# Changing a minibinder against a YraN family protein

The target is a YraN family protein from Bacteria candidate phyla.

Target sequence: MAISLKQKGYQSENLVKDHYLNLGYRFLHANRTIPGGEIDLIFESDSELVFIEVKTVDHTEDLENYITKSKLKALERSVESYITKYPTSKDLRIDVAFLQQGKIIEIYENITNT

Starting binder sequence: MTADELINQFRAAVAMLRYRLGNRGASADERRAAARALVDEYLERVGDFSPEDQRRILEELREGGERIAAGPTRPPRR

In silico complex, binder last:
Amino acid sequence: MAISLKQKGYQSENLVKDHYLNLGYRFLHANRTIPGGEIDLIFESDSELVFIEVKTVDHTEDLENYITKSKLKALERSVESYITKYPTSKDLRIDVAFLQQGKIIEIYENITNT
Amino acid sequence: MTADELINQFRAAVAMLRYRLGNRGASADERRAAARALVDEYLERVGDFSPEDQRRILEELREGGERIAAGPTRPPRR
Repeated sequence: MAISLKQKGYQSENLVKDHYLNLGYRFLHANRTIPGGEIDLIFESDSELVFIEVKTVDHTEDLENYITKSKLKALERSVESYITKYPTSKDLRIDVAFLQQGKIIEIYENITNT
Repeated sequence: MTADELINQFRAAVAMLRYRLGNRGASADERRAAARALVDEYLERVGDFSPEDQRRILEELREGGERIAAGPTRPPRR
């Protein structure tokens, strides 16, 4: 049975969700659409809000090429919109989780344009 | 714009500024300058509000400025 692109997306997001739950983070939202964009996963700890972009990749070389400045800037705008609607005193963190063939191969923690 | 909306906008700006400053390893002097600049930006709008709302906004500006100047409270990365 062939797995659709939507099912592959759900499998990738579920793997990342399980990873962060196992680290002790609390799940808040998946696929949150807000003015300015969409955020794949949102988790929290006592001190942080963690916003996660999930990327499936074909190659493990040059992973940074999957994170463009314009994409990260759009993600930051989405984060700002989220915290304007849901005020917080927690610090912000943006992570990118890379998956290949159903496995998490790398997580870049705390990515920023500046 | 209501006072609550301005306060929420300011709080979001504080959180984003702390995020950017923390990630680039900003110095204490840079944090104080950034805090002052953001607070000054919002102070220009305080006069448009009632005296009751001005008091609320000013309290938030003081707290936010202190949070920016104090630096990150992040758990260790990696």

All structures and effects on binding described here are computed predictions, with nothing measured in the lab.

## R24I and R77H

What happens when the binder trades two arginines, through R24I in helix 1 and R77H in its tail loop? Predicted binding stays about the same, so the starting sequence remains the working design. R24 only grazes target T114, and I24 finds no lasting partner. R77 rests against target N110, whereas H77 lies against Y108 and E109, apparently an even exchange.

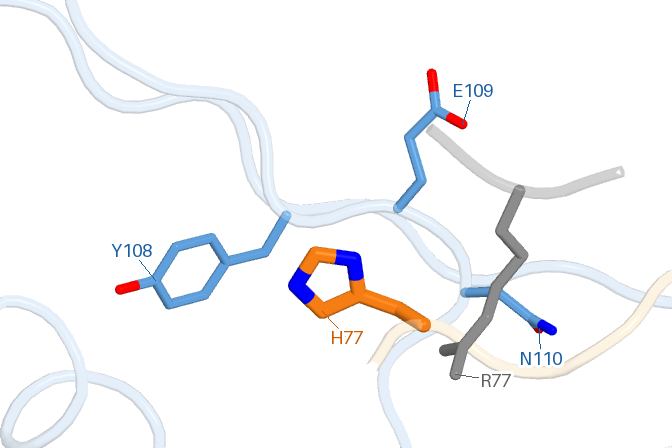
R77H near target Y108, E109 and N110, with the old side chain gray, the new one orange and target residues blue. Only one of the repeated predictions is pictured each time, with dashes for its possible hydrogen bonds; the discussion ignores those that don't recur across predictions.

## A12I and M16F

How does helix 1 take the bulkier hydrophobic side chains of A12I and M16F? The variant comes out far behind in the prediction. Binder A12 sits against target I83 and T84, and M16 against E76, E80, I83 and L92. Crowding is plausible, but the variant cannot be placed reliably, and neither change can be blamed alone.

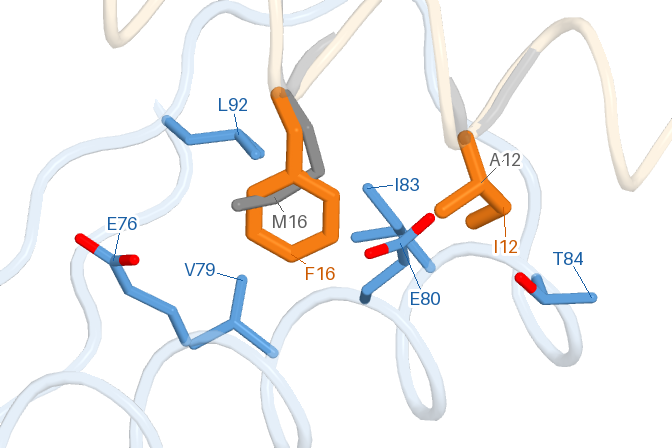
A12I and M16F laid onto the earlier pose, near target E76, E80, I83, T84 and L92.

## A12H

What does A12H do by itself? It makes little difference in silico and is not kept. Histidine still touches target I83 but exchanges T84 for P87. Nearby, binder A15 and M16 leave target L92, while A15 gains S89 and binder Y19 trades target I94 for V79. These gains and losses may cancel.

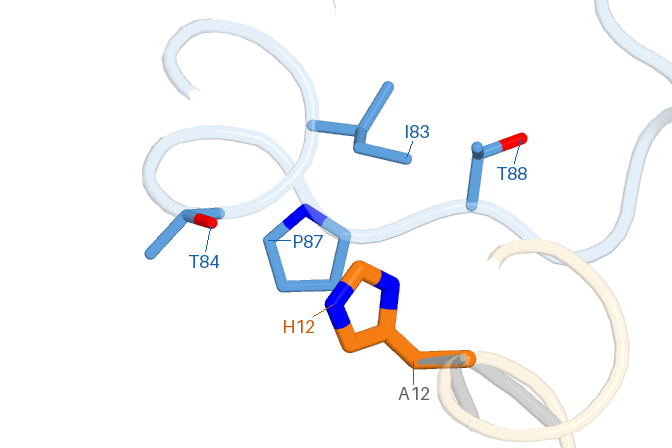
A12H beside target I83, T84 and P87.

## Y19I

Does helix 1 need its aromatic ring, or will Y19I serve? Predicted binding is far weaker. Binder Y19 lies against target E76, L92 and I94 and hydrogen-bonds to the I111 backbone. No dependable complex emerges with isoleucine, whose shorter, branched side chain probably cannot span that patch.

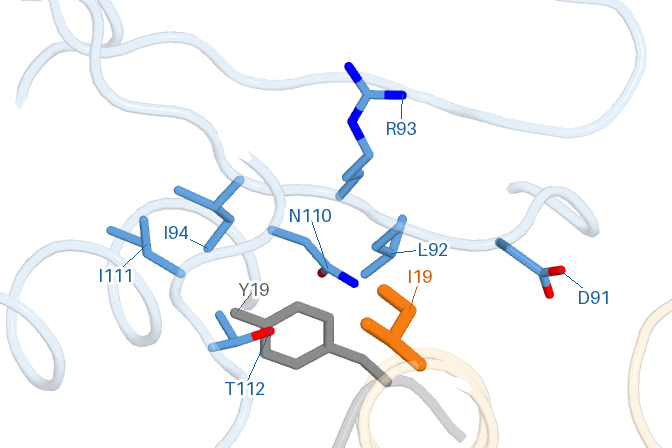
Y19I near target L92, I94 and I111.

## A12Q

How does a polar amide fare at position 12? A12Q underperforms in silico. Glutamine touches target I83 and hydrogen-bonds to its backbone, but loses alanine's contact with T84. The new bond may not repay the cost of drawing a flexible polar group out of water.

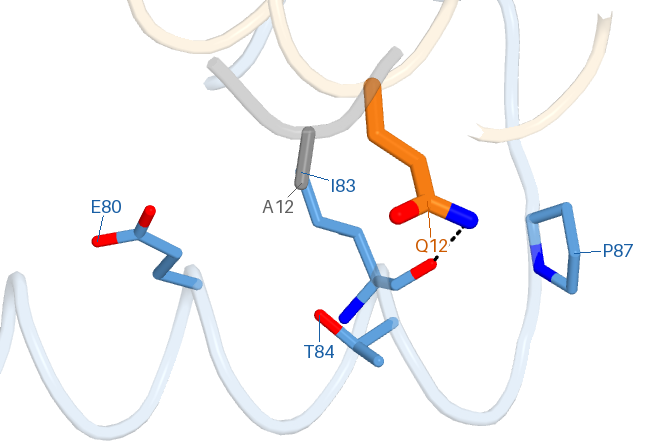
A12Q beside target E80, I83 and T84.

## A12V and A15Q

What if two helix 1 alanines grow together, as A12V and A15Q? The pair comes out ahead in the prediction and enters the working design.

V12 keeps target I83 and T84 and adds E80. Where A15 touches target L92, Q15 reaches a loop, resting on S89 and hydrogen-bonding to the backbone of T88 and K90. An amide suits exposed backbone because it both donates and accepts hydrogen bonds. Elsewhere, binder M16 leaves target L92, T73 loses its bond to target D91, and R74 moves away from the like-charged target R93. Neither change can take sole credit.

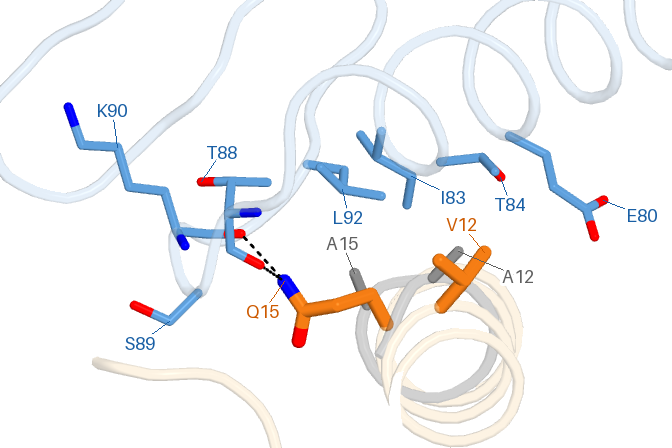
A12V and A15Q with target I83, T84, T88, S89 and K90.

## Q15R and M16F

What follows from enlarging two neighbours with Q15R and M16F? The variant is expected to hurt binding greatly. It replaces both the amide that holds the target's T88 and K90 backbone and the flexible methionine against E80 and I83. No trustworthy arrangement is found. Both variants containing M16F fare poorly, which casts suspicion on it without isolating it.

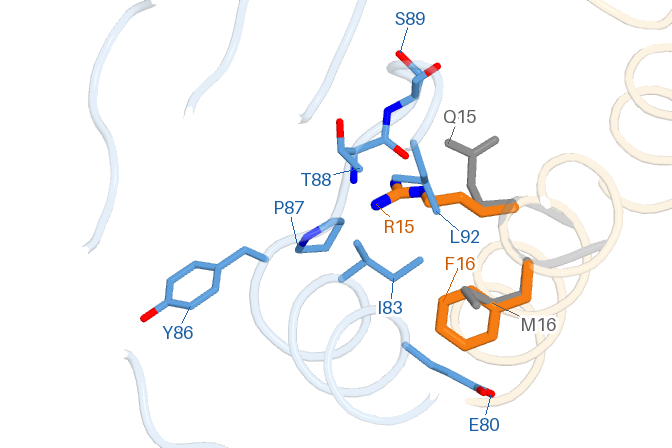
Q15R and M16F laid onto the earlier pose, near target E80, I83, T88 and S89.

## Y19W and N23Q

Farther along helix 1, what do Y19W and N23Q bring? Predicted binding is weaker. W19 retains target E76, L92 and I94 but loses tyrosine's contact and hydrogen bond with T112. Q23 still touches T112, without the bonds N23 makes to target T112 and N113. A looser hold on this loop may explain the decline.

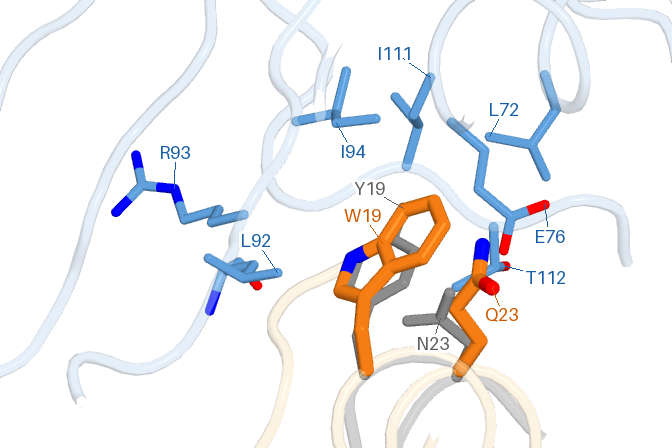
Y19W and N23Q near target E76, L92, I94 and T112.

## Q15N and R18L

How does helix 1 respond to a shorter amide and a lost charge, Q15N and R18L? It falls far behind in the prediction, with no reliable placement. Leucine cannot reproduce R18's salt bridge to target D91, and asparagine may be too short to bond to both T88 and K90. Either could be responsible.

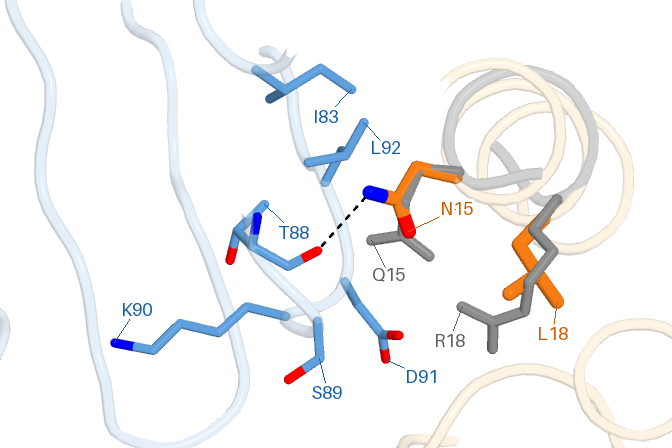
Q15N and R18L near target T88, K90 and D91.

## Y19F and P75R

What comes of removing a hydroxyl with Y19F while making P75R in the tail? The variant outperforms the working design in silico, and both changes are carried forward.

F19 keeps the ring's contacts with target E76, L92, I94 and T112, so the lost hydrogen bond to T112 appears dispensable. Position 75 goes from brushing target S47 and E48 to brushing N110, and binder T73 regains its bond to target D91. The contacts do not reveal which change matters.

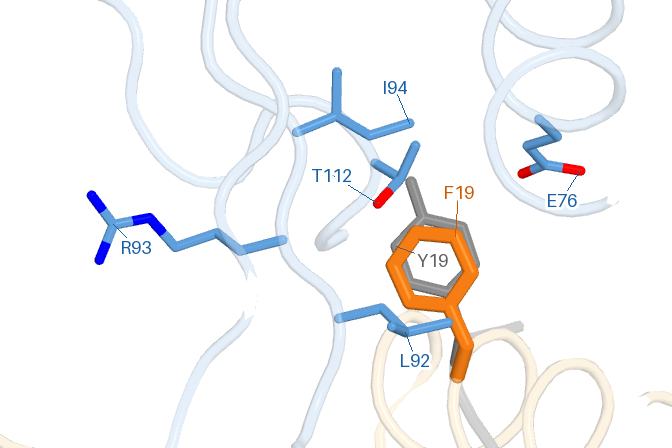
Y19F against target E76, L92, I94 and T112.

## N8H

Does N8H, early in helix 1, make a difference? Predicted binding is stronger, and H8 joins the working design. N8 only skims target T84 and P87, whereas histidine settles against T84 and hydrogen-bonds to its backbone. A ring that offers both packing surface and polar nitrogens likely accounts for the gain, even as binder T73 releases target D91 again.

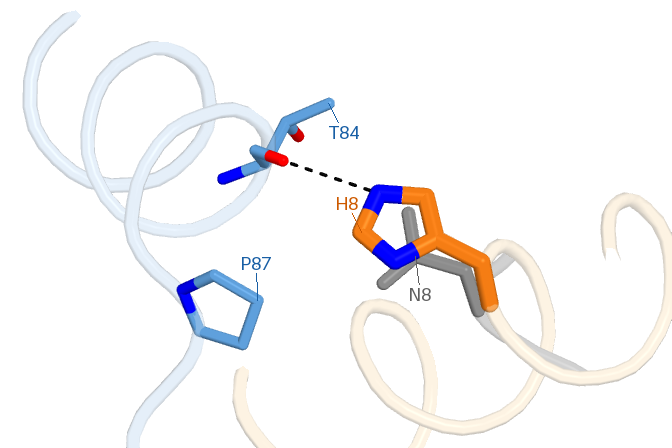
N8H beside target T84 and P87.

## Q15N and R67Y

What if Q15N is paired with R67Y in helix 3? The variant underperforms by a wide margin in silico. N15 keeps target I83 and the bond to T88, but loses S89 and the bond to K90. Y67 hydrogen-bonds to the backbone of target S89, where R67 simply rests. Shorter reach at position 15 is a plausible cause, though R67Y may contribute.

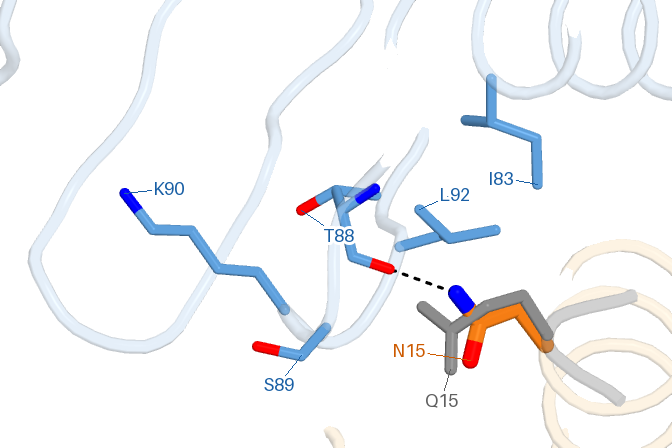
Q15N near target I83, T88, S89 and K90.

## G22A and E66R

Do G22A in helix 1 and E66R in helix 3 shift the balance? The prediction is essentially level, and neither is kept. Position 22 hardly reaches target N113 before or after, and position 66 has no stable partner. Binder F19 loses target T112 with little apparent cost.

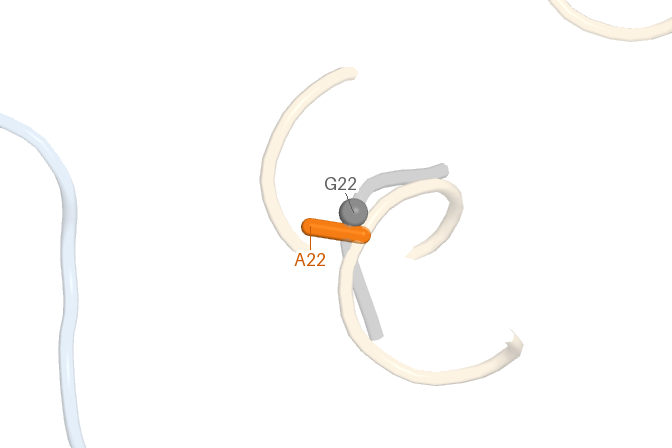
G22A, with no target residue close enough to draw.

## E63R

What about reversing a single charge in helix 3 with E63R? Predicted binding is about the same, so E63 stays. Neither side chain engages the target steadily. The bond from binder T73 to target D91 returns, suggesting that it counts for little.

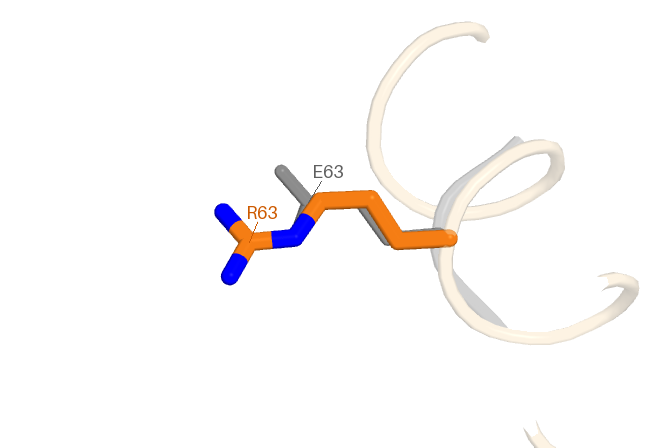
E63R, with no target residue within drawing range.

## D29E and E66R

How does D29E in helix 2 combine with E66R? The variant roughly ties in silico and is set aside. Neither position holds a target contact before or after, which probably explains the indifference.

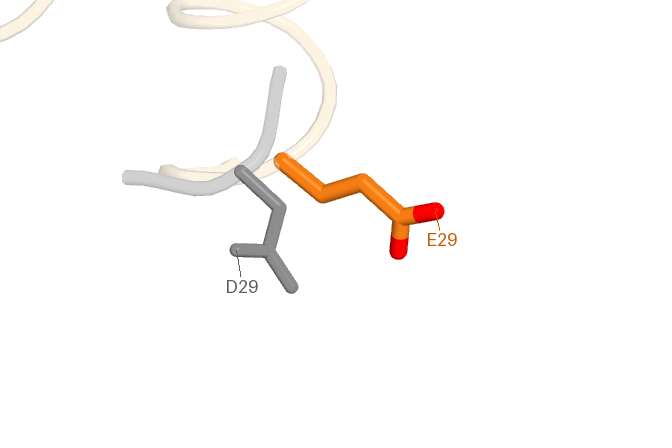
D29E, with no target residue near enough to show.

## V12A and Q15E

Back in helix 1, what results from V12A with Q15E? Predicted binding is much weaker. V12 sits against target I83 and T84, while alanine scarcely reaches I83. E15 keeps only S89, losing I83 and the bonds to T88 and K90, and binder H8 comes away from target T84. Glutamate matches glutamine's length but cannot donate hydrogen bonds, which may compound the lost packing.

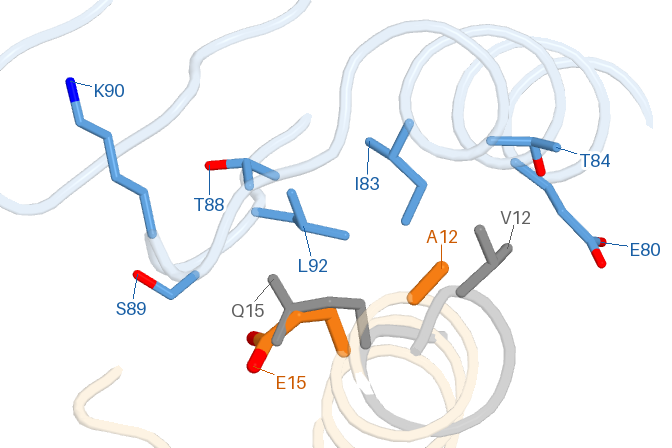
V12A and Q15E near target I83, T84, T88, S89 and K90.

## Q15D

And what does Q15D do alone? It is expected to hurt severely, and Q15 stays. No credible complex is available to inspect. Aspartate is shorter, charged and lacks a side-chain donor, so it probably cannot replace glutamine against the target's T88 and K90 backbone.

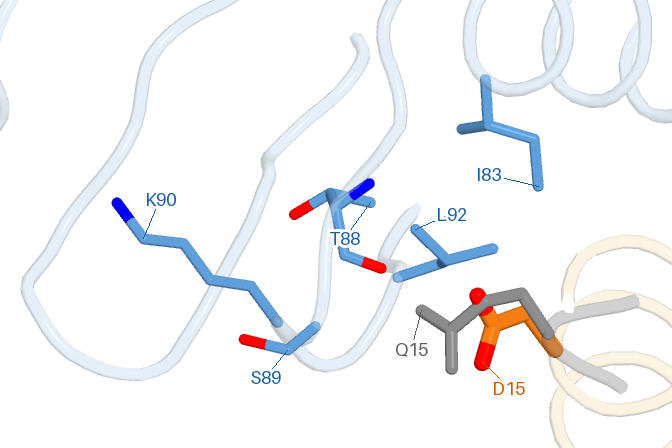
Q15D near target T88, S89 and K90.

## The resulting design

The best design carries N8H, A12V, A15Q, Y19F and P75R. It comes out far ahead of the start in the prediction, with a confidently modelled interface.

Final sequence: MTADELIHQFRVAVQMLRFRLGNRGASADERRAAARALVDEYLERVGDFSPEDQRRILEELREGGERIAAGPTRRPRR

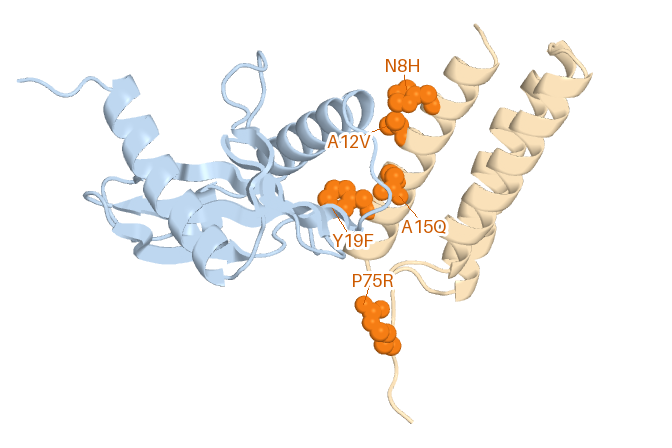
The whole final complex, with the target pale blue, the binder pale orange and the changed side chains as orange spheres.

## What this target wants from a binder

The predictions favor an interface carried by one face of helix 1. At binder position 8, they favor histidine against target T84. At 12, compact valine fits against target I83 and T84, although its benefit is seen only together with Q15. That glutamine appears to have the length and hydrogen-bond donor needed for the target's T88 and K90 backbone. Position 19 favors a phenylalanine-sized ring over target E76, L92 and I94.

The best design also retains M16 against target E80 and I83, R18 paired with target D91, N23 bonded to target T112 and T114, and R67 against target S89. None of these is changed alone, so their individual importance is less certain.

The predictions argue against aspartate at 15, isoleucine at 19 and glutamine at 12. Paired changes also suggest avoiding asparagine, glutamate or arginine at 15, phenylalanine at 16 and tryptophan at 19. Charge changes away from the interface offer no predicted advantage.